# Side-chain replacements in a minibinder against Ferrous iron transport protein A

The target was Ferrous iron transport protein A from *Winkia neuii*.

Target sequence: MPRLKRARIIKVRVAEQHSLRLSELGIRAGANLAVVGKGGMGGVVINISGSRLAVDHRSAGCIEVEEIA

Starting minibinder: SLLRAKEKQIKTLDRVAELAKEIKENEGEEDGDDIVFVTQFPLPEEDSPAANRVLDIAINATLEVFSLLRTKEGSAEELAQILLNAREEIENVQ

All structures and changes in binding described here were predicted by a computational model, and none was measured.

## Round 1: I59->F

The replacement I59->F ranked far worse than the starting design, which remained the incumbent. In the binder's second helix, isoleucine lay against target V45 and R52. Phenylalanine reached the same residues, but binder L43 lost touch with target S51. The ring may have been too bulky for this space.

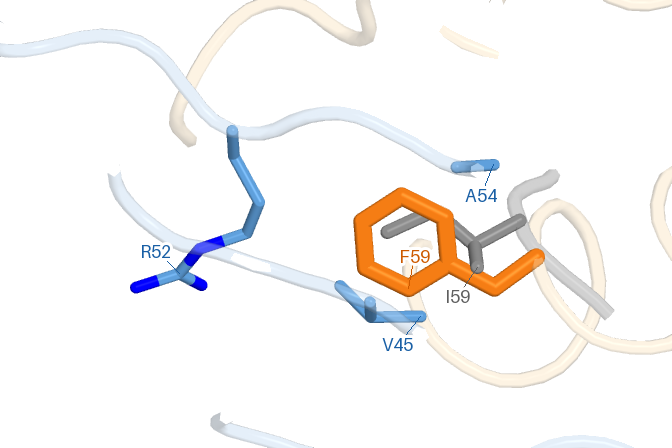
I59->F beside target V45, R52 and A54, with the old side chain in gray, the new one in orange and target residues in blue. These views use one predicted model apiece and draw its polar contacts as dashes; the description keeps to bonds found in a majority of the models.

## Round 2: R70->K

R70->K was predicted to weaken binding greatly. Further along that helix, arginine formed a salt bridge with target D56 and a hydrogen bond to target S59, while resting against the like-charged target R58. Lysine could not be placed reliably, so no structural explanation was available, although positive charge alone appeared insufficient.

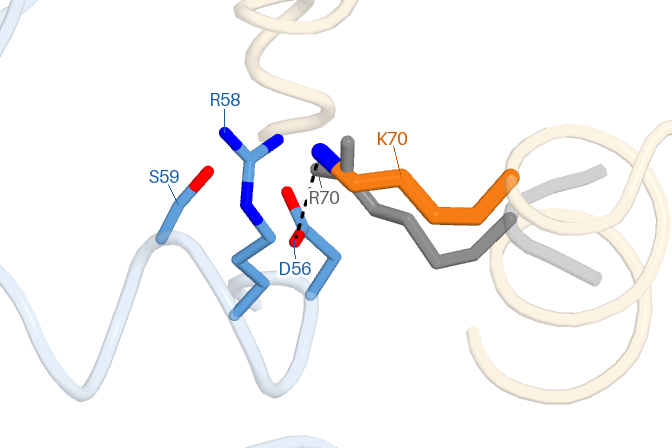
R70->K with target D56, R58 and S59.

## Round 3: L63->Y + E64->P + F66->V

The modelled interface deteriorated with L63->Y + E64->P + F66->V, all in the second helix. Leucine had contacted target A54, whereas tyrosine spread to target G39, G40, G43 and D56 as well and hydrogen-bonded to the V44 backbone. Proline pressed more closely on target M41 than glutamate had, and valine kept the contact with target D56.

Binder F37, however, lost its backbone pairing with target D56. That loss, or proline's tendency to disrupt helices, could have outweighed the added contacts, but no replacement could be singled out.

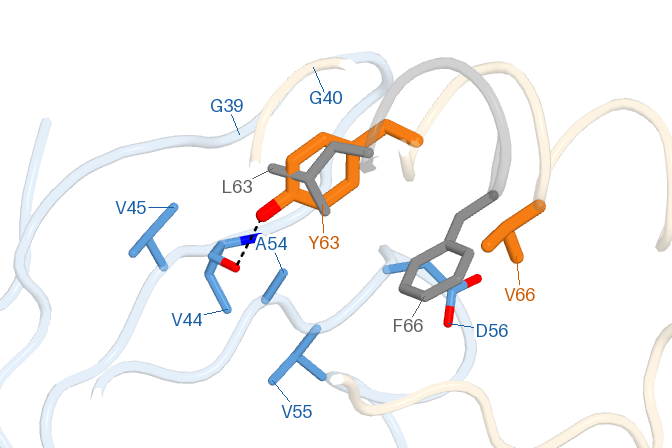
L63->Y and F66->V with target G39, G40, V44, V45, A54, V55 and D56.

## Round 4: I35->M

I35->M ranked better and became the incumbent. In the loop preceding the binder's strand, isoleucine only grazed target S59, and the longer, more flexible methionine also brushed target H18. Such faint contacts did little to explain the gain.

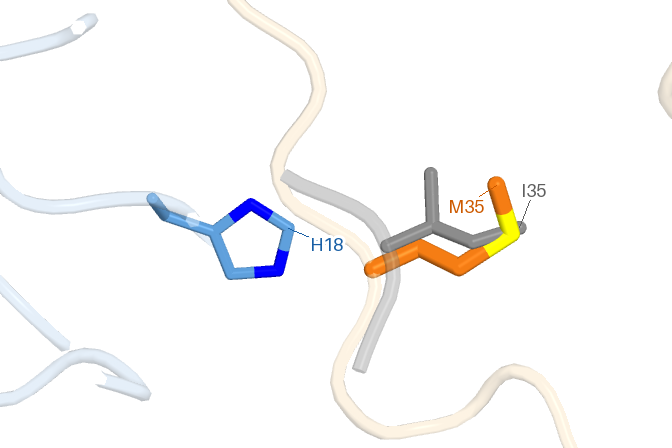
I35->M near target H18.

## Round 5: L19->A + V54->A + N60->D

L19->A + V54->A + N60->D gave a better predicted binder, and all three were carried forward alongside M35. Position 19 lay in the binder's first helix and the others in its second, and none touched the target consistently before or after. Binder F66 gained a contact with target A54, hinting at an indirect adjustment that could not be assigned to any one replacement.

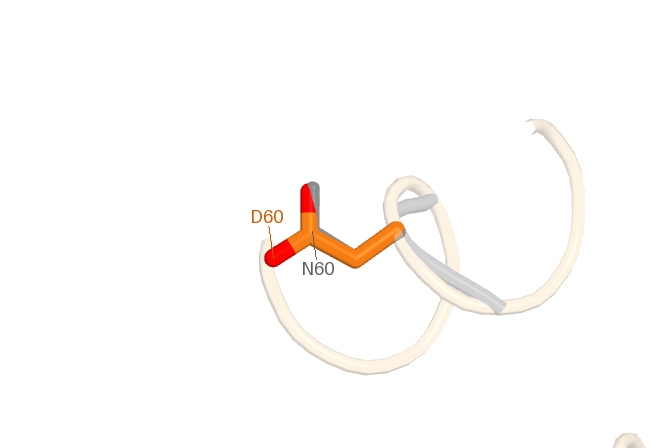
N60->D, with no target residue close enough to be drawn.

## Round 6: M35->S + V36->N + V38->Y

M35->S + V36->N + V38->Y was predicted to be harmful. Serine gave up the faint contact with target H18. In the same loop, asparagine hydrogen-bonded to target S59 but lost valine's contact with target L22 and its backbone bond to target R21.

On the strand, V38 had nestled among target L22, L25, L53 and V55. Tyrosine left L53, reached R21 and hydrogen-bonded to H18, while binder D34 lost its own bond to that histidine. Together, the polar groups seemed a poor exchange for compact hydrophobic packing.

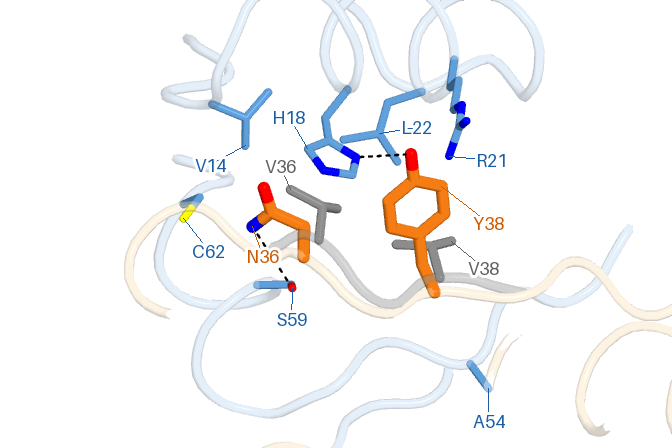
V38->Y and V36->N with target V14, H18, R21, L22, A54, S59 and C62.

## Round 7: V38->D

With V38->D, the modelled interface deteriorated sharply. Aspartate formed a salt bridge with target R21 but retained only V55 from valine's hydrophobic surroundings. Binder V36 also lost its hold on target R21 and L22. The new ion pair probably could not repay the lost packing and the cost of bringing a charge into a nonpolar pocket.

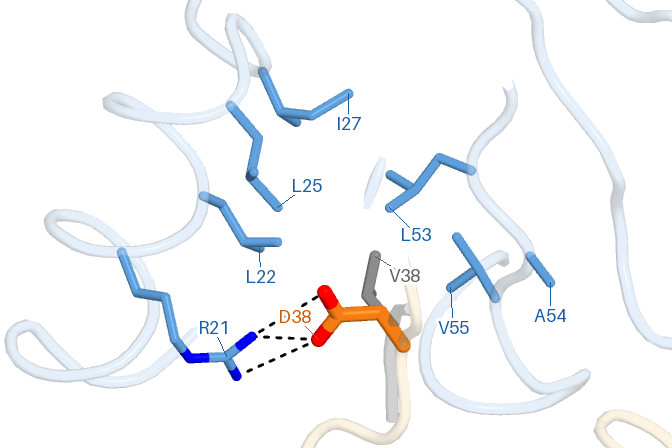
V38->D with target R21, L22, L25, I27, L53, A54 and V55.

## Round 8: L43->I

L43->I was predicted to be harmless but no better, and the incumbent kept its leucine. Both isomers lay against target S51 and R52 from the loop after the binder's strand, suggesting that the position of the branch mattered little.

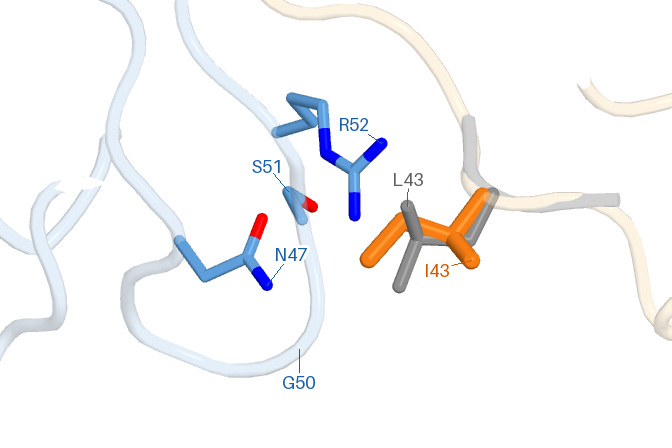
L43->I with target N47, G50, S51 and R52.

## Round 9: F37->I + F41->I + E64->W

A much poorer predicted binder resulted from F37->I + F41->I + E64->W. The isoleucines, just before and within the binder's strand, preserved the backbone pairing with target D56 and R52, and I41 added a contact with target A54. Tryptophan, in the second helix, found no stable partner where glutamate had skimmed target M41.

Elsewhere, binder V38 separated from target L22, binder Q40 stopped packing against target S51, and binder D33 lost its backbone bond to target R58. This scattered loosening may have contributed, but its source was not isolated.

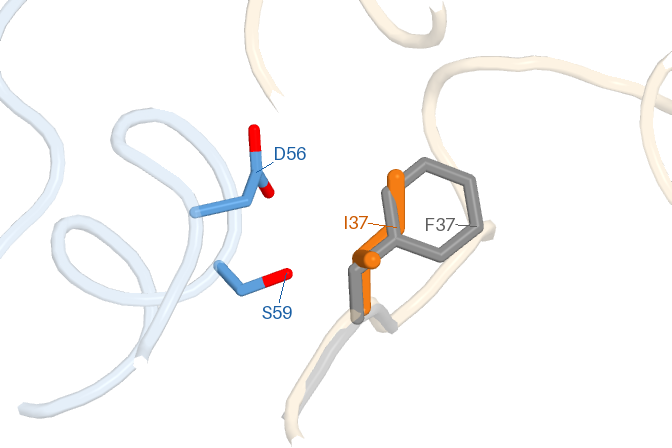
F37->I with target D56 and S59.

## Round 10: I59->D

I59->D ranked worse than the incumbent. Aspartate stayed against target V45 and traded isoleucine's packing with target R52 for a salt bridge, and the binder's own D56 also paired with that arginine. Meanwhile, binder L43 and F66 lost contact with target S51 and A54, respectively. Considered with the phenylalanine result, this suggested that a medium-sized aliphatic group suited the site better than a ring or a complementary charge.

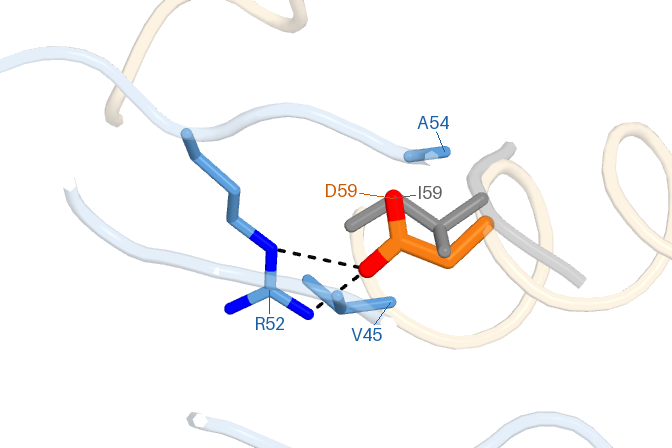
I59->D with target V45, R52 and A54.

## Round 11: L63->N

L63->N was predicted to be very harmful. Leucine had sat firmly on target A54, whereas asparagine made only glancing contact with it and with target M41, G43, V45 and V55. A polar amide was probably ill suited to this largely nonpolar surface.

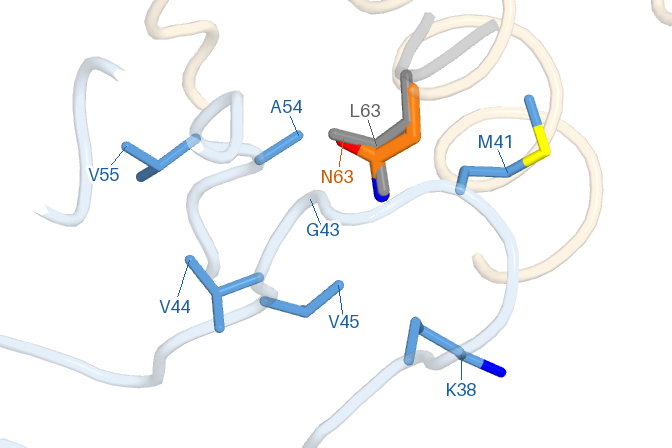
L63->N with target K38, M41, G43, V44, V45, A54 and V55.

## Round 12: R70->N

The design bearing R70->N was a poorer predicted binder. Asparagine still touched target R58, but the salt bridge to target D56 became a neutral hydrogen bond and the bond to target S59 disappeared. Binder F66 also left target A54. The short amide apparently reproduced only part of arginine's network.

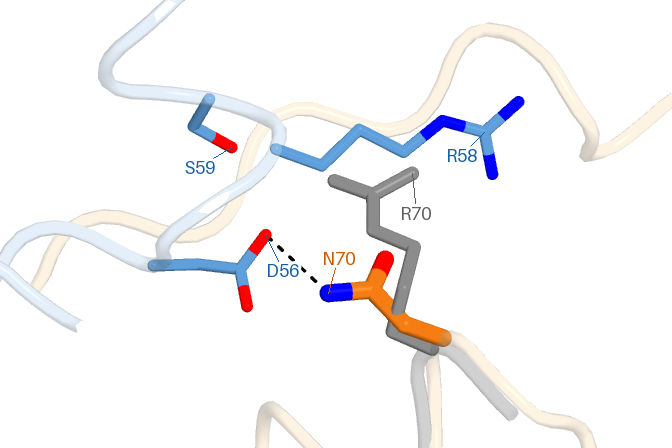
R70->N with target D56, R58 and S59.

## Round 13: Q40->M + F66->A + R70->Y

Q40->M + F66->A + R70->Y ranked level with the incumbent and was not retained. On the strand, methionine kept contact with target S51 and L53 but lost glutamine's hydrogen bond to S51 and its reach to L25. In the helix, alanine touched target G42 instead of A54 and D56. Tyrosine gave up arginine's polar bonds and lay against target M41, H57 and R58.

Binder D34 gained a salt bridge with target R58, while binder V36 withdrew from target V14 and L22. Gains and losses may have cancelled, and R70 was evidently dispensable in this combination.

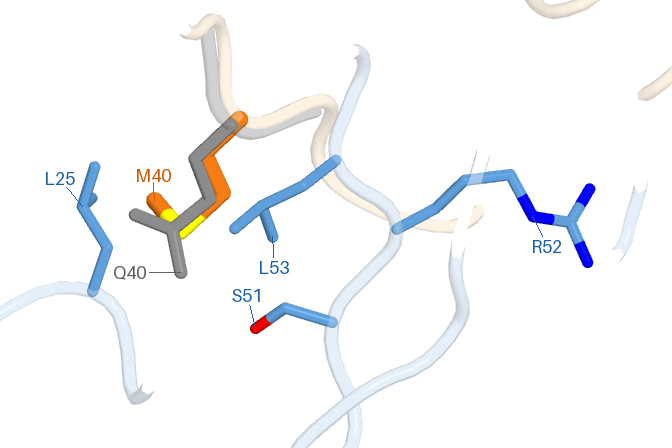
Q40->M with target L25, S51, R52 and L53.

## Round 14: F37->M + F66->D + R70->E

Predicted binding weakened greatly with F37->M + F66->D + R70->E. Methionine preserved the loop's backbone pairing with target D56, though not its bond to target S59. Aspartate lost phenylalanine's contact with target A54 and remained against target D56. Glutamate hydrogen-bonded to the backbone of target H57 and R58, but it too lay near D56, in place of the salt bridge. Repulsion among these clustered acids was a plausible cause.

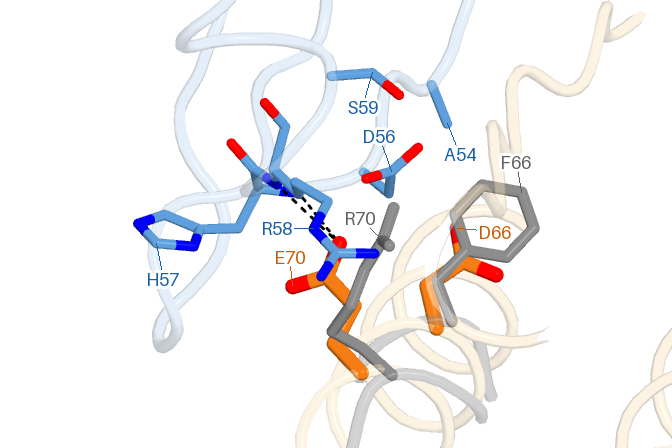
R70->E and F66->D with target A54, D56, H57, R58 and S59.

## Round 15: F37->H

F37->H left the ranking essentially unchanged, so the incumbent stood. Histidine kept the loop's packing against target D56 and its backbone bonds to target D56 and S59, although binder R70 lost its bond to S59. Because the position worked largely through its main chain, a more polar ring was presumably easy to accommodate.

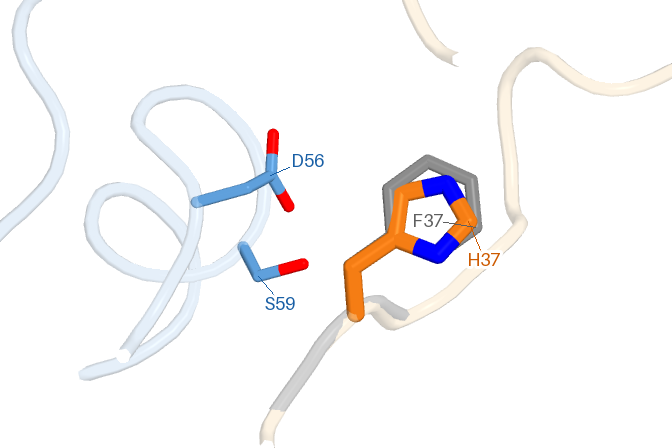
F37->H with target D56 and S59.

## Round 16: R70->E

Alone, R70->E was predicted to weaken binding. Glutamate again bonded to the backbone of target H57 and R58 while facing the like charge of target D56, which probably cost more than those bonds returned. The decline was smaller than in round 14, implying that F37->M, F66->D or both had added to the harm there.

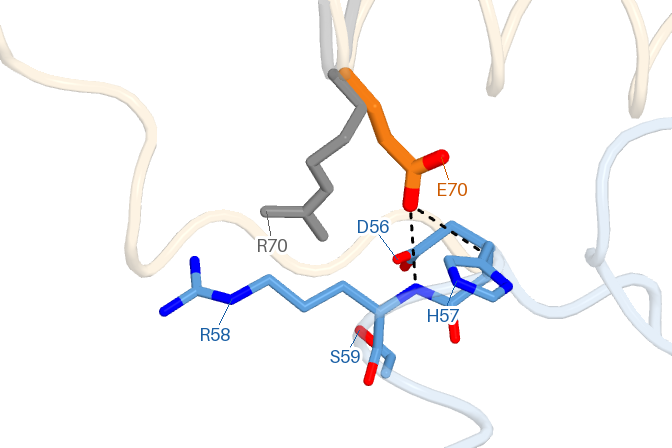
R70->E with target D56, H57, R58 and S59.

## The resulting design

The best design was the incumbent from round 5, carrying L19->A + I35->M + V54->A + N60->D. It ranked better than the start, and its interface was predicted with confidence.

Final sequence: SLLRAKEKQIKTLDRVAEAAKEIKENEGEEDGDDMVFVTQFPLPEEDSPAANRALDIAIDATLEVFSLLRTKEGSAEELAQILLNAREEIENVQ

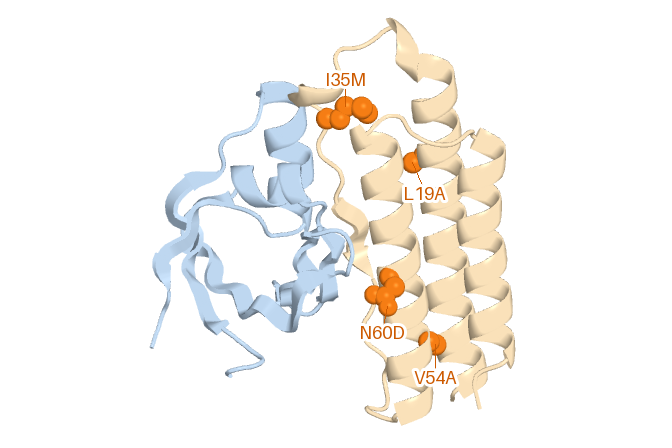
The whole final complex, with the target in pale blue, the binder in pale orange and side chains differing from the start as orange spheres.

## What the target wanted from a binder

The predictions favored an interface in which the backbones of binder F37, T39 and F41 paired with target D56, A54 and R52. Around this pairing they favored compact aliphatic side chains: binder V38 among target L22, L25, L53 and V55, binder I59 against target V45 and R52, and binder L63 on target A54. Arginine, bridging to target D56, was preferred at binder position 70 over lysine, asparagine or glutamate, although tyrosine was tolerated in one combination. Histidine at binder position 37 and isoleucine at 43 were also acceptable, and the predicted gains came from positions with little or no target contact.

The predictions argued against aspartate at binder positions 38 and 59, even when it formed a salt bridge, and against phenylalanine at 59, asparagine at 63 and acidic side chains facing target D56.